Side-chain swaps in a minibinder against a bacterial DUF4143 protein

The target is a bacterial DUF4143 domain-containing protein, and the chain used here may be a single domain of it.

Target sequence: MNTINAYMSYLEDAFIIKKALRYDVKGRKYINTPQKYYYSDLGLRNARLNFRQQEESHLMENAIYNELIMRGFNVDVGVVEIRDGYKRIQTEVDFVCNIGSKRYYIQSALNLNTPEKTIQESRSLNHINDNFKKIIIVKDYIKPWITEDGILIVGIIDFLLDADCIDK

The starting design is an 86-residue minibinder: MEEVEDFLTTALLILSKYEIFKDFLKGDDSFSEKIKKFIRENKDLSINIMLLILSGKRLGGPVKLTPEQKKMLDEFVRLQKEVESE

This is the structural model for those sequences.
């Protein structure tokens, strides 16, 4: 435990990784643990031809995170509590992005090929009650579109190449 | 401990596994069509390679690339954009 924390702190000091904090969106406060780490400059080893789905998701998430940081956003992992009758369910928003007075809620998904995946990726976003922008970035070349719930769907390559992609 | 490599080096390593990219520097205009064919036939892999290249370039490309390596990565990005616009 302490040895692992020392390595992580050393890596942060060398700017090899970055730490993302968790933010309770409805409570408007930070949650101290657990934290999530992303590679900054000399980070990701992906020499394999046969990417597994987990490795693809991590690569996609890391690419989005790095781009958001480079654009000057403060980026947190969002936690959204949902009440389902008598139960409280904790859901996650991959990126809560703040710059000045602007805020964006962004999910990443390998695809939205089924209604079940669309519901799953939209669930936390649809329970956020403010009017800030809600986006799902998918790993594909798509024409941007907007769901019935007002969520903007865009492709990751367009996102990486066009800084205004999420402002449509 | 796993070796940690930068994004551009990882993209080059992936590309080096395919014959068309091993002979890139001997190429001419015909390599453009071969690379486009590779991109169309390997859509998911090509997107992963694009993610590595674009992220690596944004971070300031800390690794020293040979002129040939830089040309290969730049050409891949250009041809990916052409395929996407079809």
């Amino acid at each position: 435990m302490n040895t692992i924390n020392a390595y992580m702190s050393y890596l942060e000091d060398a700017f090899i990784i970055k730490k993302a904090l968790r933010y309770d969106v409805k409570g408007r406060k930070y949650i101290n643990t657990p934290q999530k780490y992303y590679y900054s400059d000399l980070g990701l080893r992906n020499a394999r031809l046969n990417f597994r789905q987990q490795e693809e998701s991590h690569l996609m998430e890391n690419a989005i995170y790095n781009e958001l940081i480079m654009r000057g956003f403060n980026v947190d992992v969002g936690v959204v509590e949902i009440r389902d009758g008598y139960k409280r369910i904790q859901t996650e928003v991959d990126f809560v992005c703040n710059i000045g007075s602007k805020r964006y809620y962004i999910q990443s998904a390998l695809n939205l090929n089924t209604p079940e995946k669309t519901i799953q990726e939209s669930r936390s976003l649809n329970h956020i009650n403010d009017n800030f922008k809600k986006i799902i970035i998918v790993k594909d070349y798509i024409k941007p579109w907007i769901t019935e719930d007002g969520i903007l769907i865009v492709g990751i390559i367009d996102f990486l190449l066009d800084a205004d992609c999420i402002d449509k | 401990m796993e070796e940690v490599e930068d994004f551009l080096t990882t993209a080059l390593l992936i590309l080096s596994k395919y014959e068309i990219f091993k002979d890139f520097l001997k190429g001419d205009d015909s390599f453009s069509e071969k690379i486009k064919k590779f991109i169309r036939e390997n859509k998911d892999l090509s997107i992963n390679i694009m993610l590595l290249i674009l992220s690596g370039k944004r971070l300031g490309g800390p690794v020293k690339l040979t002129p040939e390596q830089k040309k290969m990565l730049d050409e891949f990005v250009r041809l990916q954009k052409e395929v996407e616009s079809e």

The site on the target combines helices and loops. The helices supply hydrophobic residues, including L42, L59, M60, I156, I157, L160 and L161, along with the charged E67 and R71. The loops supply the more polar S40, D41, K139, D140 and Y141. The binder faces this surface mainly with helix 4, assisted by helices 1 and 5.

All structures and outcomes here are computed predictions, not measurements. Each variant makes one swap in the current lead, the best design so far, and is compared with it.

1. F7S probably makes no difference to predicted binding. In binder helix 1, phenylalanine rests against target G43 and L44, whereas serine hydrogen-bonds to target D41 and the backbone of G43. The binder also shifts, gaining contacts with target Y141 and A63 but bringing its own D44 near the like-charged target E56. These gains and losses may cancel. The starting design remains the current lead.

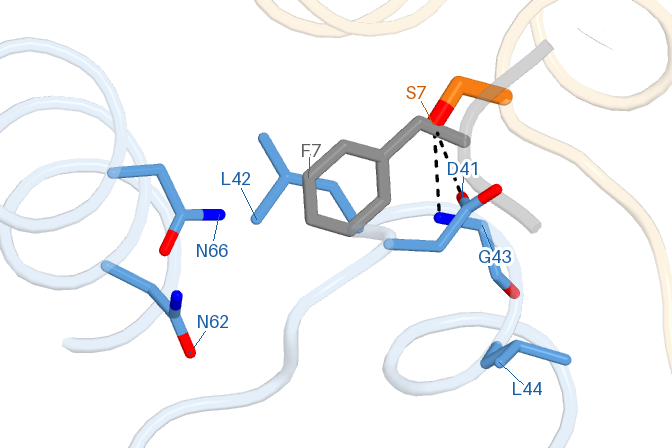
F7S with target D41, L42, G43 and L44; the old side chain is gray, the new one orange and the target's residues blue. Each close-up shows one of several predicted models, with close polar atoms joined by dashes; the text follows the consensus of the predictions, so the two can differ.

2. N48V likely makes the binder far looser than the current lead, according to the prediction. This helix 4 asparagine lies against target F51 and L59 and hydrogen-bonds to target K139. Valine cannot form that bond, which may be the cause, but the variant cannot be placed reliably on the target, so its contacts are unknown.

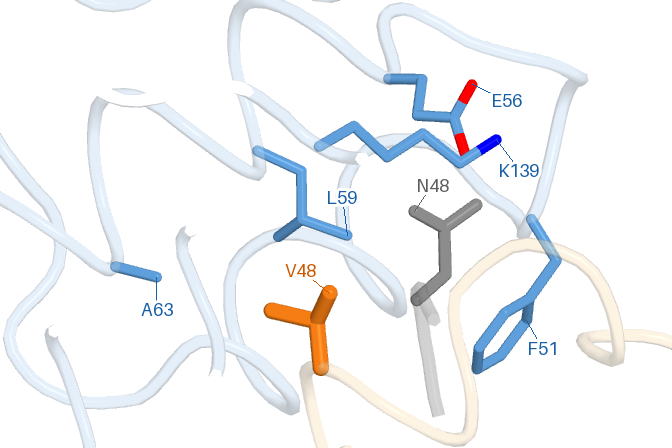
N48V with target F51, E56, L59 and K139.

3. The binder bearing G61K is predicted to engage the target more tightly than the current lead does. Glycine in this binder loop has no lasting contact, while lysine reaches target D41. A positive side chain plausibly suits that acidic neighbor, and binder N48 also gains a hydrogen bond to target E56. G61K is carried forward.

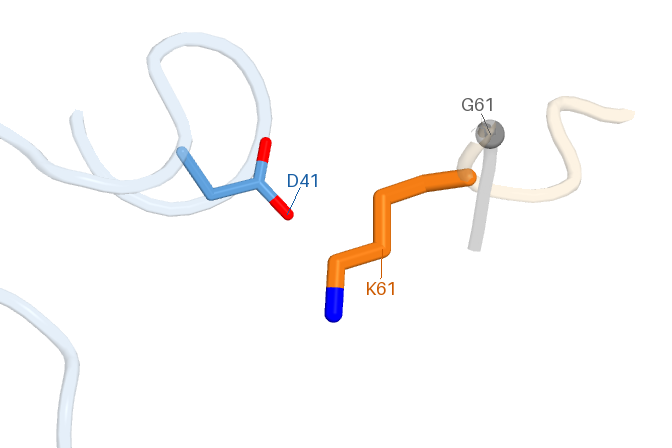
G61K with target D41.

4. For L59R, the computed result is weaker binding. Binder L59, in helix 4, touches target D41 and M70. Arginine forms a salt bridge with D41 but gives up M70, and binder K61 loses its own contact with D41. The two positive side chains may be competing for one partner, a cost that new packing elsewhere apparently does not repay.

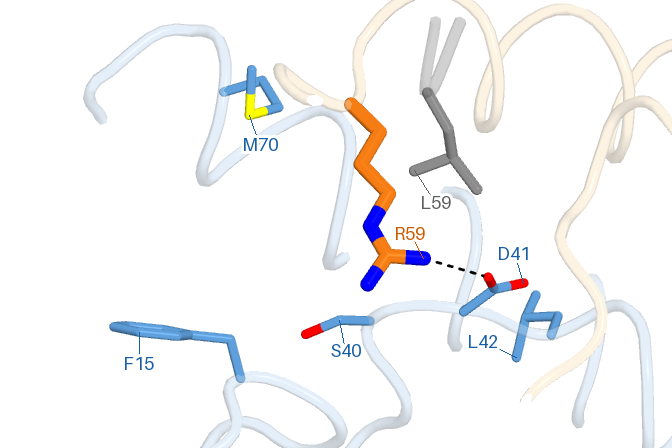
L59R with target S40, D41, L42 and M70.

5. The L51I swap seems to help predicted binding. Both side chains sit in helix 4 against target L59 and I156, and elsewhere binder E2 gains a salt bridge with target R45. Isoleucine branches closer to the backbone and may fit this hydrophobic patch better, although the unchanged partners leave the reason uncertain. L51I joins G61K in the current lead.

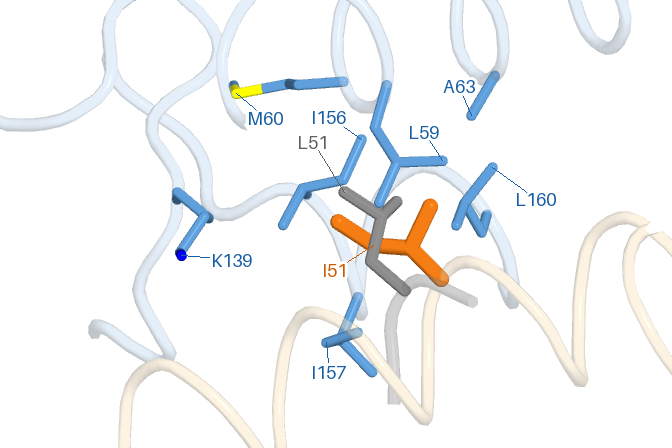
L51I with target L59, M60, I156 and I157.

6. L54M is expected to impair binding severely. Leucine in helix 4 nestles among target I157, L160 and L161, while methionine keeps only the last two. Both residues are hydrophobic, so shape is the likely issue: a branched leucine may fill this patch in a way that a slender, flexible methionine cannot.

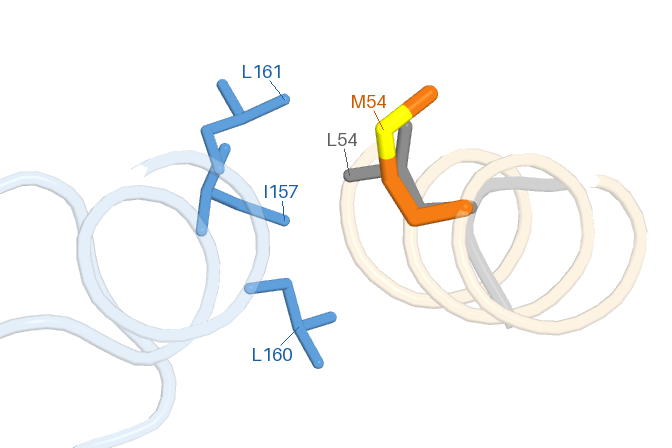
L54M with target I157, L160 and L161.

7. As modelled, L52I likely leaves the binder neither tighter nor looser. This helix 4 position keeps its contact with target L59 and adds target F51, while binder L59 slips away from target D41. One contact is traded for another, which may explain the tie, and the swap is not kept.

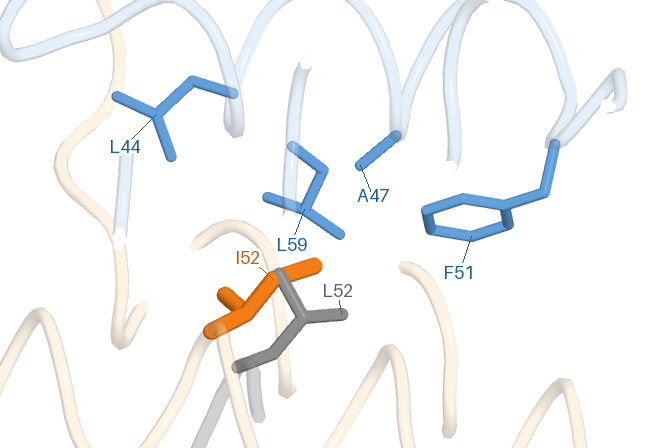
L52I with target L44, A47, F51 and L59.

8. With E5V, the binder is predicted to hold the target about as tightly as the current lead does. Glutamate in this binder loop only grazes target D41, L42 and L44. Valine makes a backbone-to-backbone hydrogen bond with target G43. Such a bond needs no particular side chain, so the identity of this residue may matter little. The current lead keeps E5.

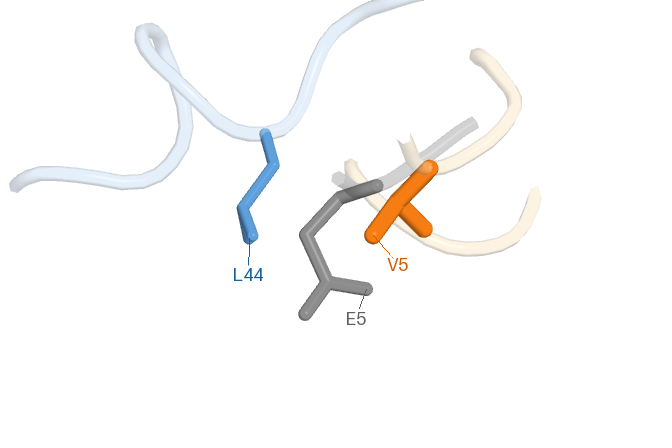
E5V with target L44.

9. For F7S, now made alongside G61K and L51I, the computation gives tighter binding. Serine preserves the backbone hydrogen bond to target D41 but leans on target L42, where phenylalanine leans on D41. Binder S55 also meets L42, while binder E2 loses its salt bridge to target R45. The smaller residue may let this region settle closer. The same swap is neutral in the starting design, so its effect depends on the surrounding sequence. F7S is carried forward.

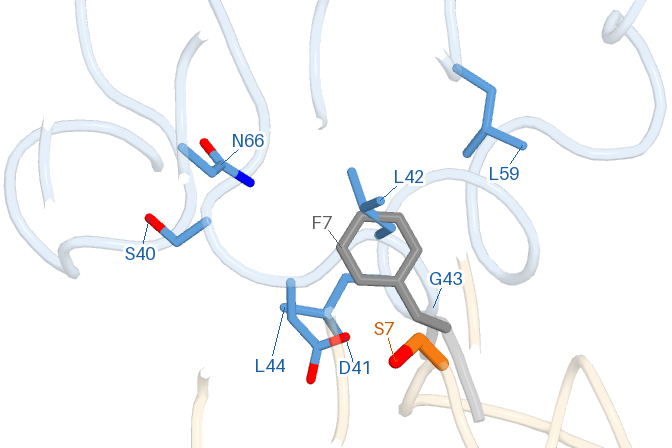
F7S with target S40, D41, L42 and G43.

10. R58K appears to hurt binding in the prediction. Arginine in helix 4 lies against target E67 and M70 and forms a salt bridge with E67, despite the nearby positive charge of target R71. Lysine keeps the favorable contacts, avoids R71 and adds a hydrogen bond to the backbone of target L160. Binder E84 does lose contact with target I157, but the local contacts do not explain the decline.

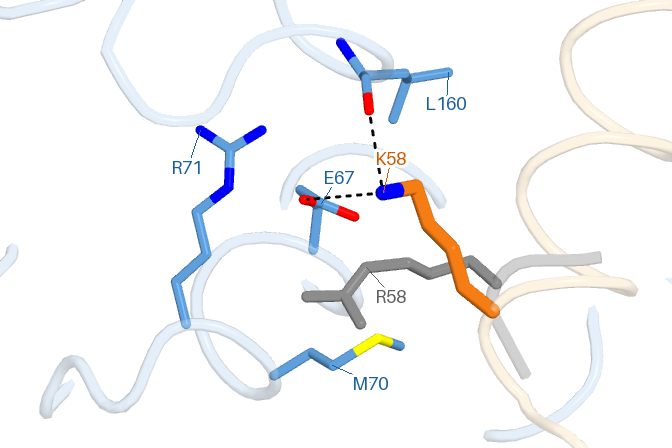
R58K with target E67, M70, R71 and L160.

11. Q80H probably leaves computed binding unchanged. Glutamine in binder helix 5 only brushes target Y141, and histidine settles against it more fully. Two rings can pack well together, but here the added contact seems to be worth little. The current lead keeps Q80.

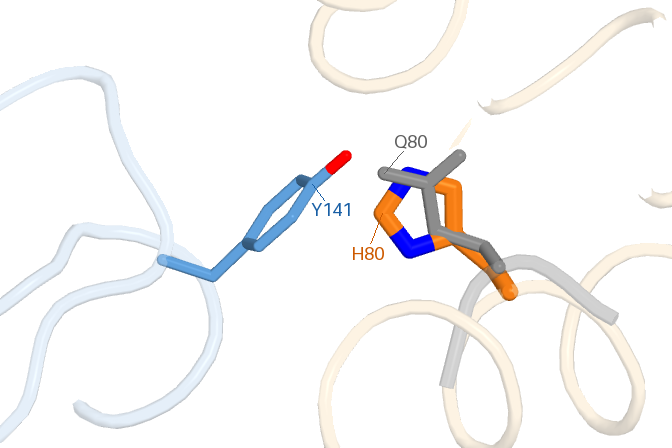
Q80H with target Y141.

12. N48D is predicted to make the binder neither tighter nor looser. Aspartate stays against target L59 and turns the hydrogen bond with target K139 into a salt bridge, but it also places a negative charge near target E56. Attraction and repulsion may offset each other. Read with N48V, this suggests that the position needs a polar partner for K139, charged or not. Asparagine stays.

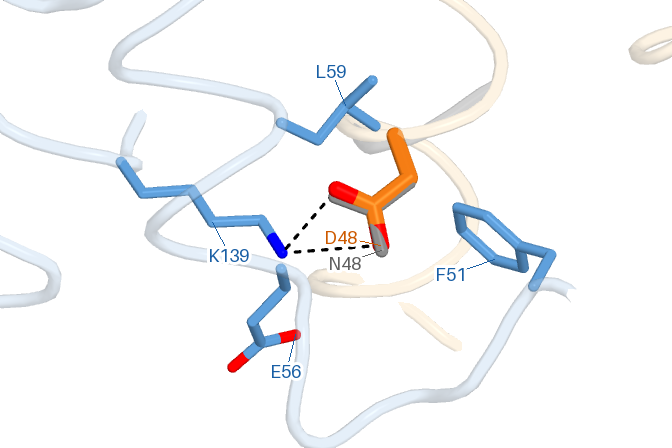
N48D with target F51, E56, L59 and K139.

13. The binder bearing L59V is modelled as engaging the target less tightly than the current lead does. Leucine reaches target D41, whereas the shorter valine only skims target S40 and M70. Binder K61 also loses the salt bridge it makes with D41 in the current lead. As with L59R, replacing this leucine disturbs K61, so it may help to position its neighbor.

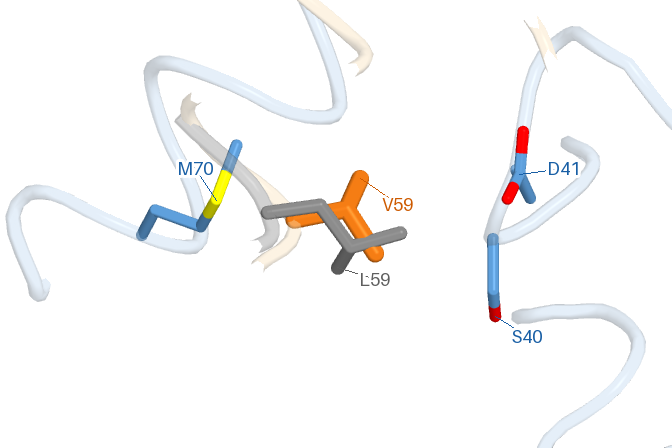
L59V with target S40, D41 and M70.

14. For R58N, computed binding is essentially unaltered. Asparagine replaces the salt bridge to target E67 with a hydrogen bond and adds another to the backbone of target L160. Contact with target M70 goes, as does that between binder L54 and target I157, but so does the repulsion from target R71. The salt bridge therefore looks dispensable, since asparagine ties without it and lysine falls behind with it. Arginine stays.

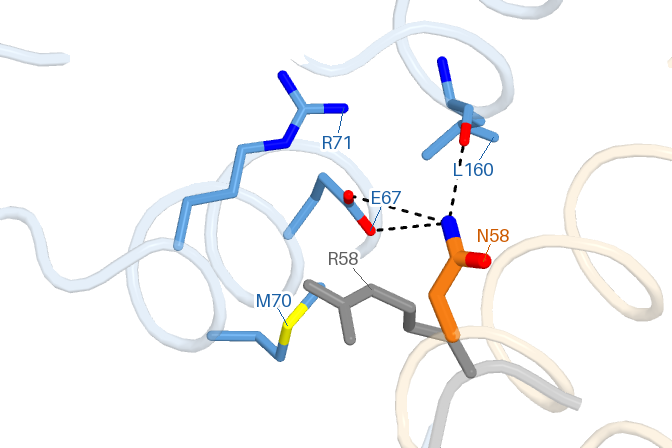
R58N with target E67, M70, R71 and L160.

15. The S55Y swap seems to hurt predicted binding greatly. Serine in helix 4 touches only target L42. Tyrosine presses against target S40, L42, N66 and M70 and hydrogen-bonds to N66 and the S40 backbone. Binder S7, meanwhile, leaves L42 and gains hydrogen bonds to target D41 and G43. The large ring may crowd this part of the interface, so more contacts need not mean a better fit.

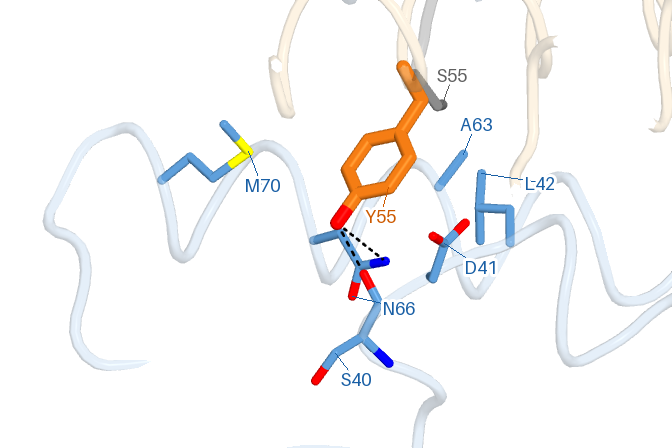
S55Y with target S40, L42, N66 and M70.

16. L54K probably impairs modelled binding by a wide margin. Lysine forms a salt bridge with target E67 and hydrogen-bonds to the backbone of target L160, but abandons target I157 and L161. Binder I51 also loses target I156, and the contacts of binder S7 rearrange. The new polar bonds apparently cannot replace the lost packing, and a charge is costly to hold beside a hydrophobic surface.

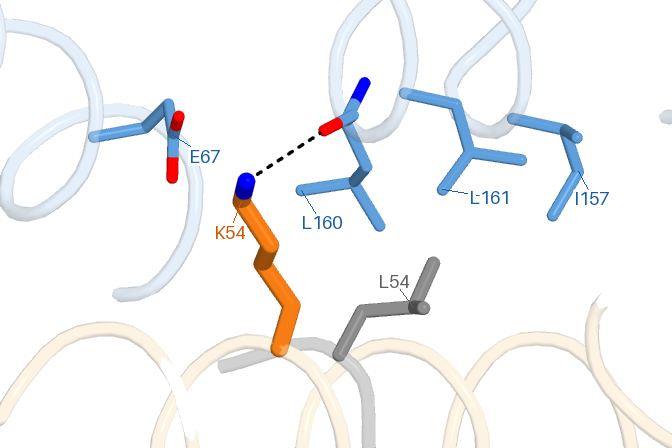
L54K with target E67, I157, L160 and L161.

17. S7H is expected to give a looser binder than the current lead. Histidine still touches target L42 and hydrogen-bonds to target D41 and the L42 backbone. However, binder S55 loses L42, and binder E84 loses target I157. The S55 contact appears when serine enters the current lead and disappears here, suggesting that a small residue at position 7 leaves room for it.

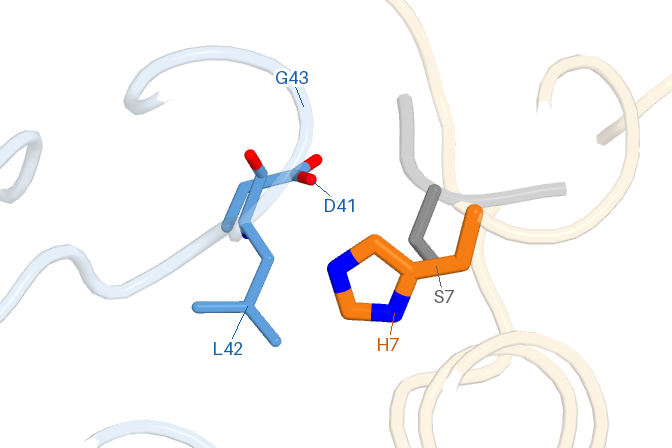
S7H with target D41, L42 and G43.

18. Bearing L54M, this time with S7 in place, the binder is predicted to engage the target far less tightly than the current lead does. Of leucine's three target partners, I157, L160 and L161, methionine retains only L161. A large loss in both backgrounds strengthens the inference that this patch favors the shape of leucine.

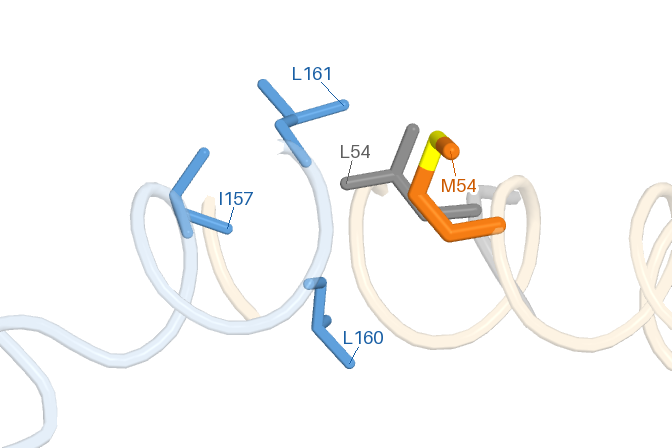
L54M with target I157, L160 and L161.

The best design overall carries F7S, L51I and G61K. It ranks far above the starting design, and its interface is predicted with confidence.

Final sequence: MEEVEDSLTTALLILSKYEIFKDFLKGDDSFSEKIKKFIRENKDLSINIMILILSGKRLGKPVKLTPEQKKMLDEFVRLQKEVESE

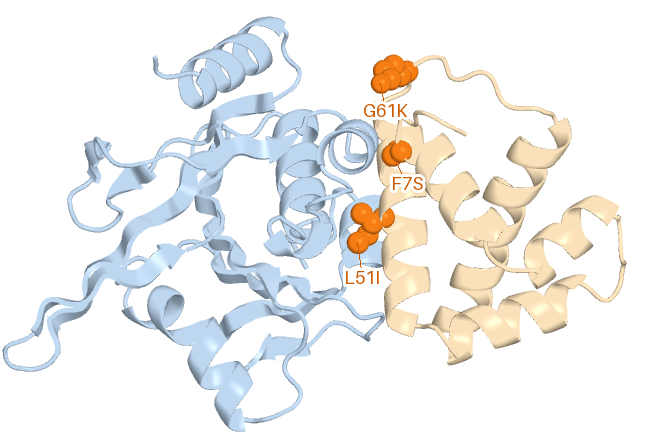
The whole final complex, with the target pale blue, the binder pale orange and the side chains changed by F7S, L51I and G61K as orange spheres.

The predictions favor a binder that lays helix 4 across the target's hydrophobic residues with well-fitted, branched side chains. Leucine is strongly preferred at binder position 54, against target I157, L160 and L161, and isoleucine is preferred at 51, against target L59, M60 and I156. Beside them, position 48 calls for a polar partner for target K139, either asparagine or aspartate.

Around target D41 and L42, the predictions favor lysine at binder position 61, leucine at 59 and small serines at 7 and 55, with the benefit at 7 depending on the rest of the design. Facing target E67, position 58 accepts arginine or asparagine but does less well with lysine. Binder positions 5, 52 and 80 each tolerate the one alternative tried.

The choices most disfavored in the binder are methionine or lysine at 54, valine at 48 and a bulky tyrosine at 55, followed by histidine at 7 and arginine or valine at 59. Against this target, the predictions give little reward for a new salt bridge or hydrogen bond that comes at the expense of existing packing.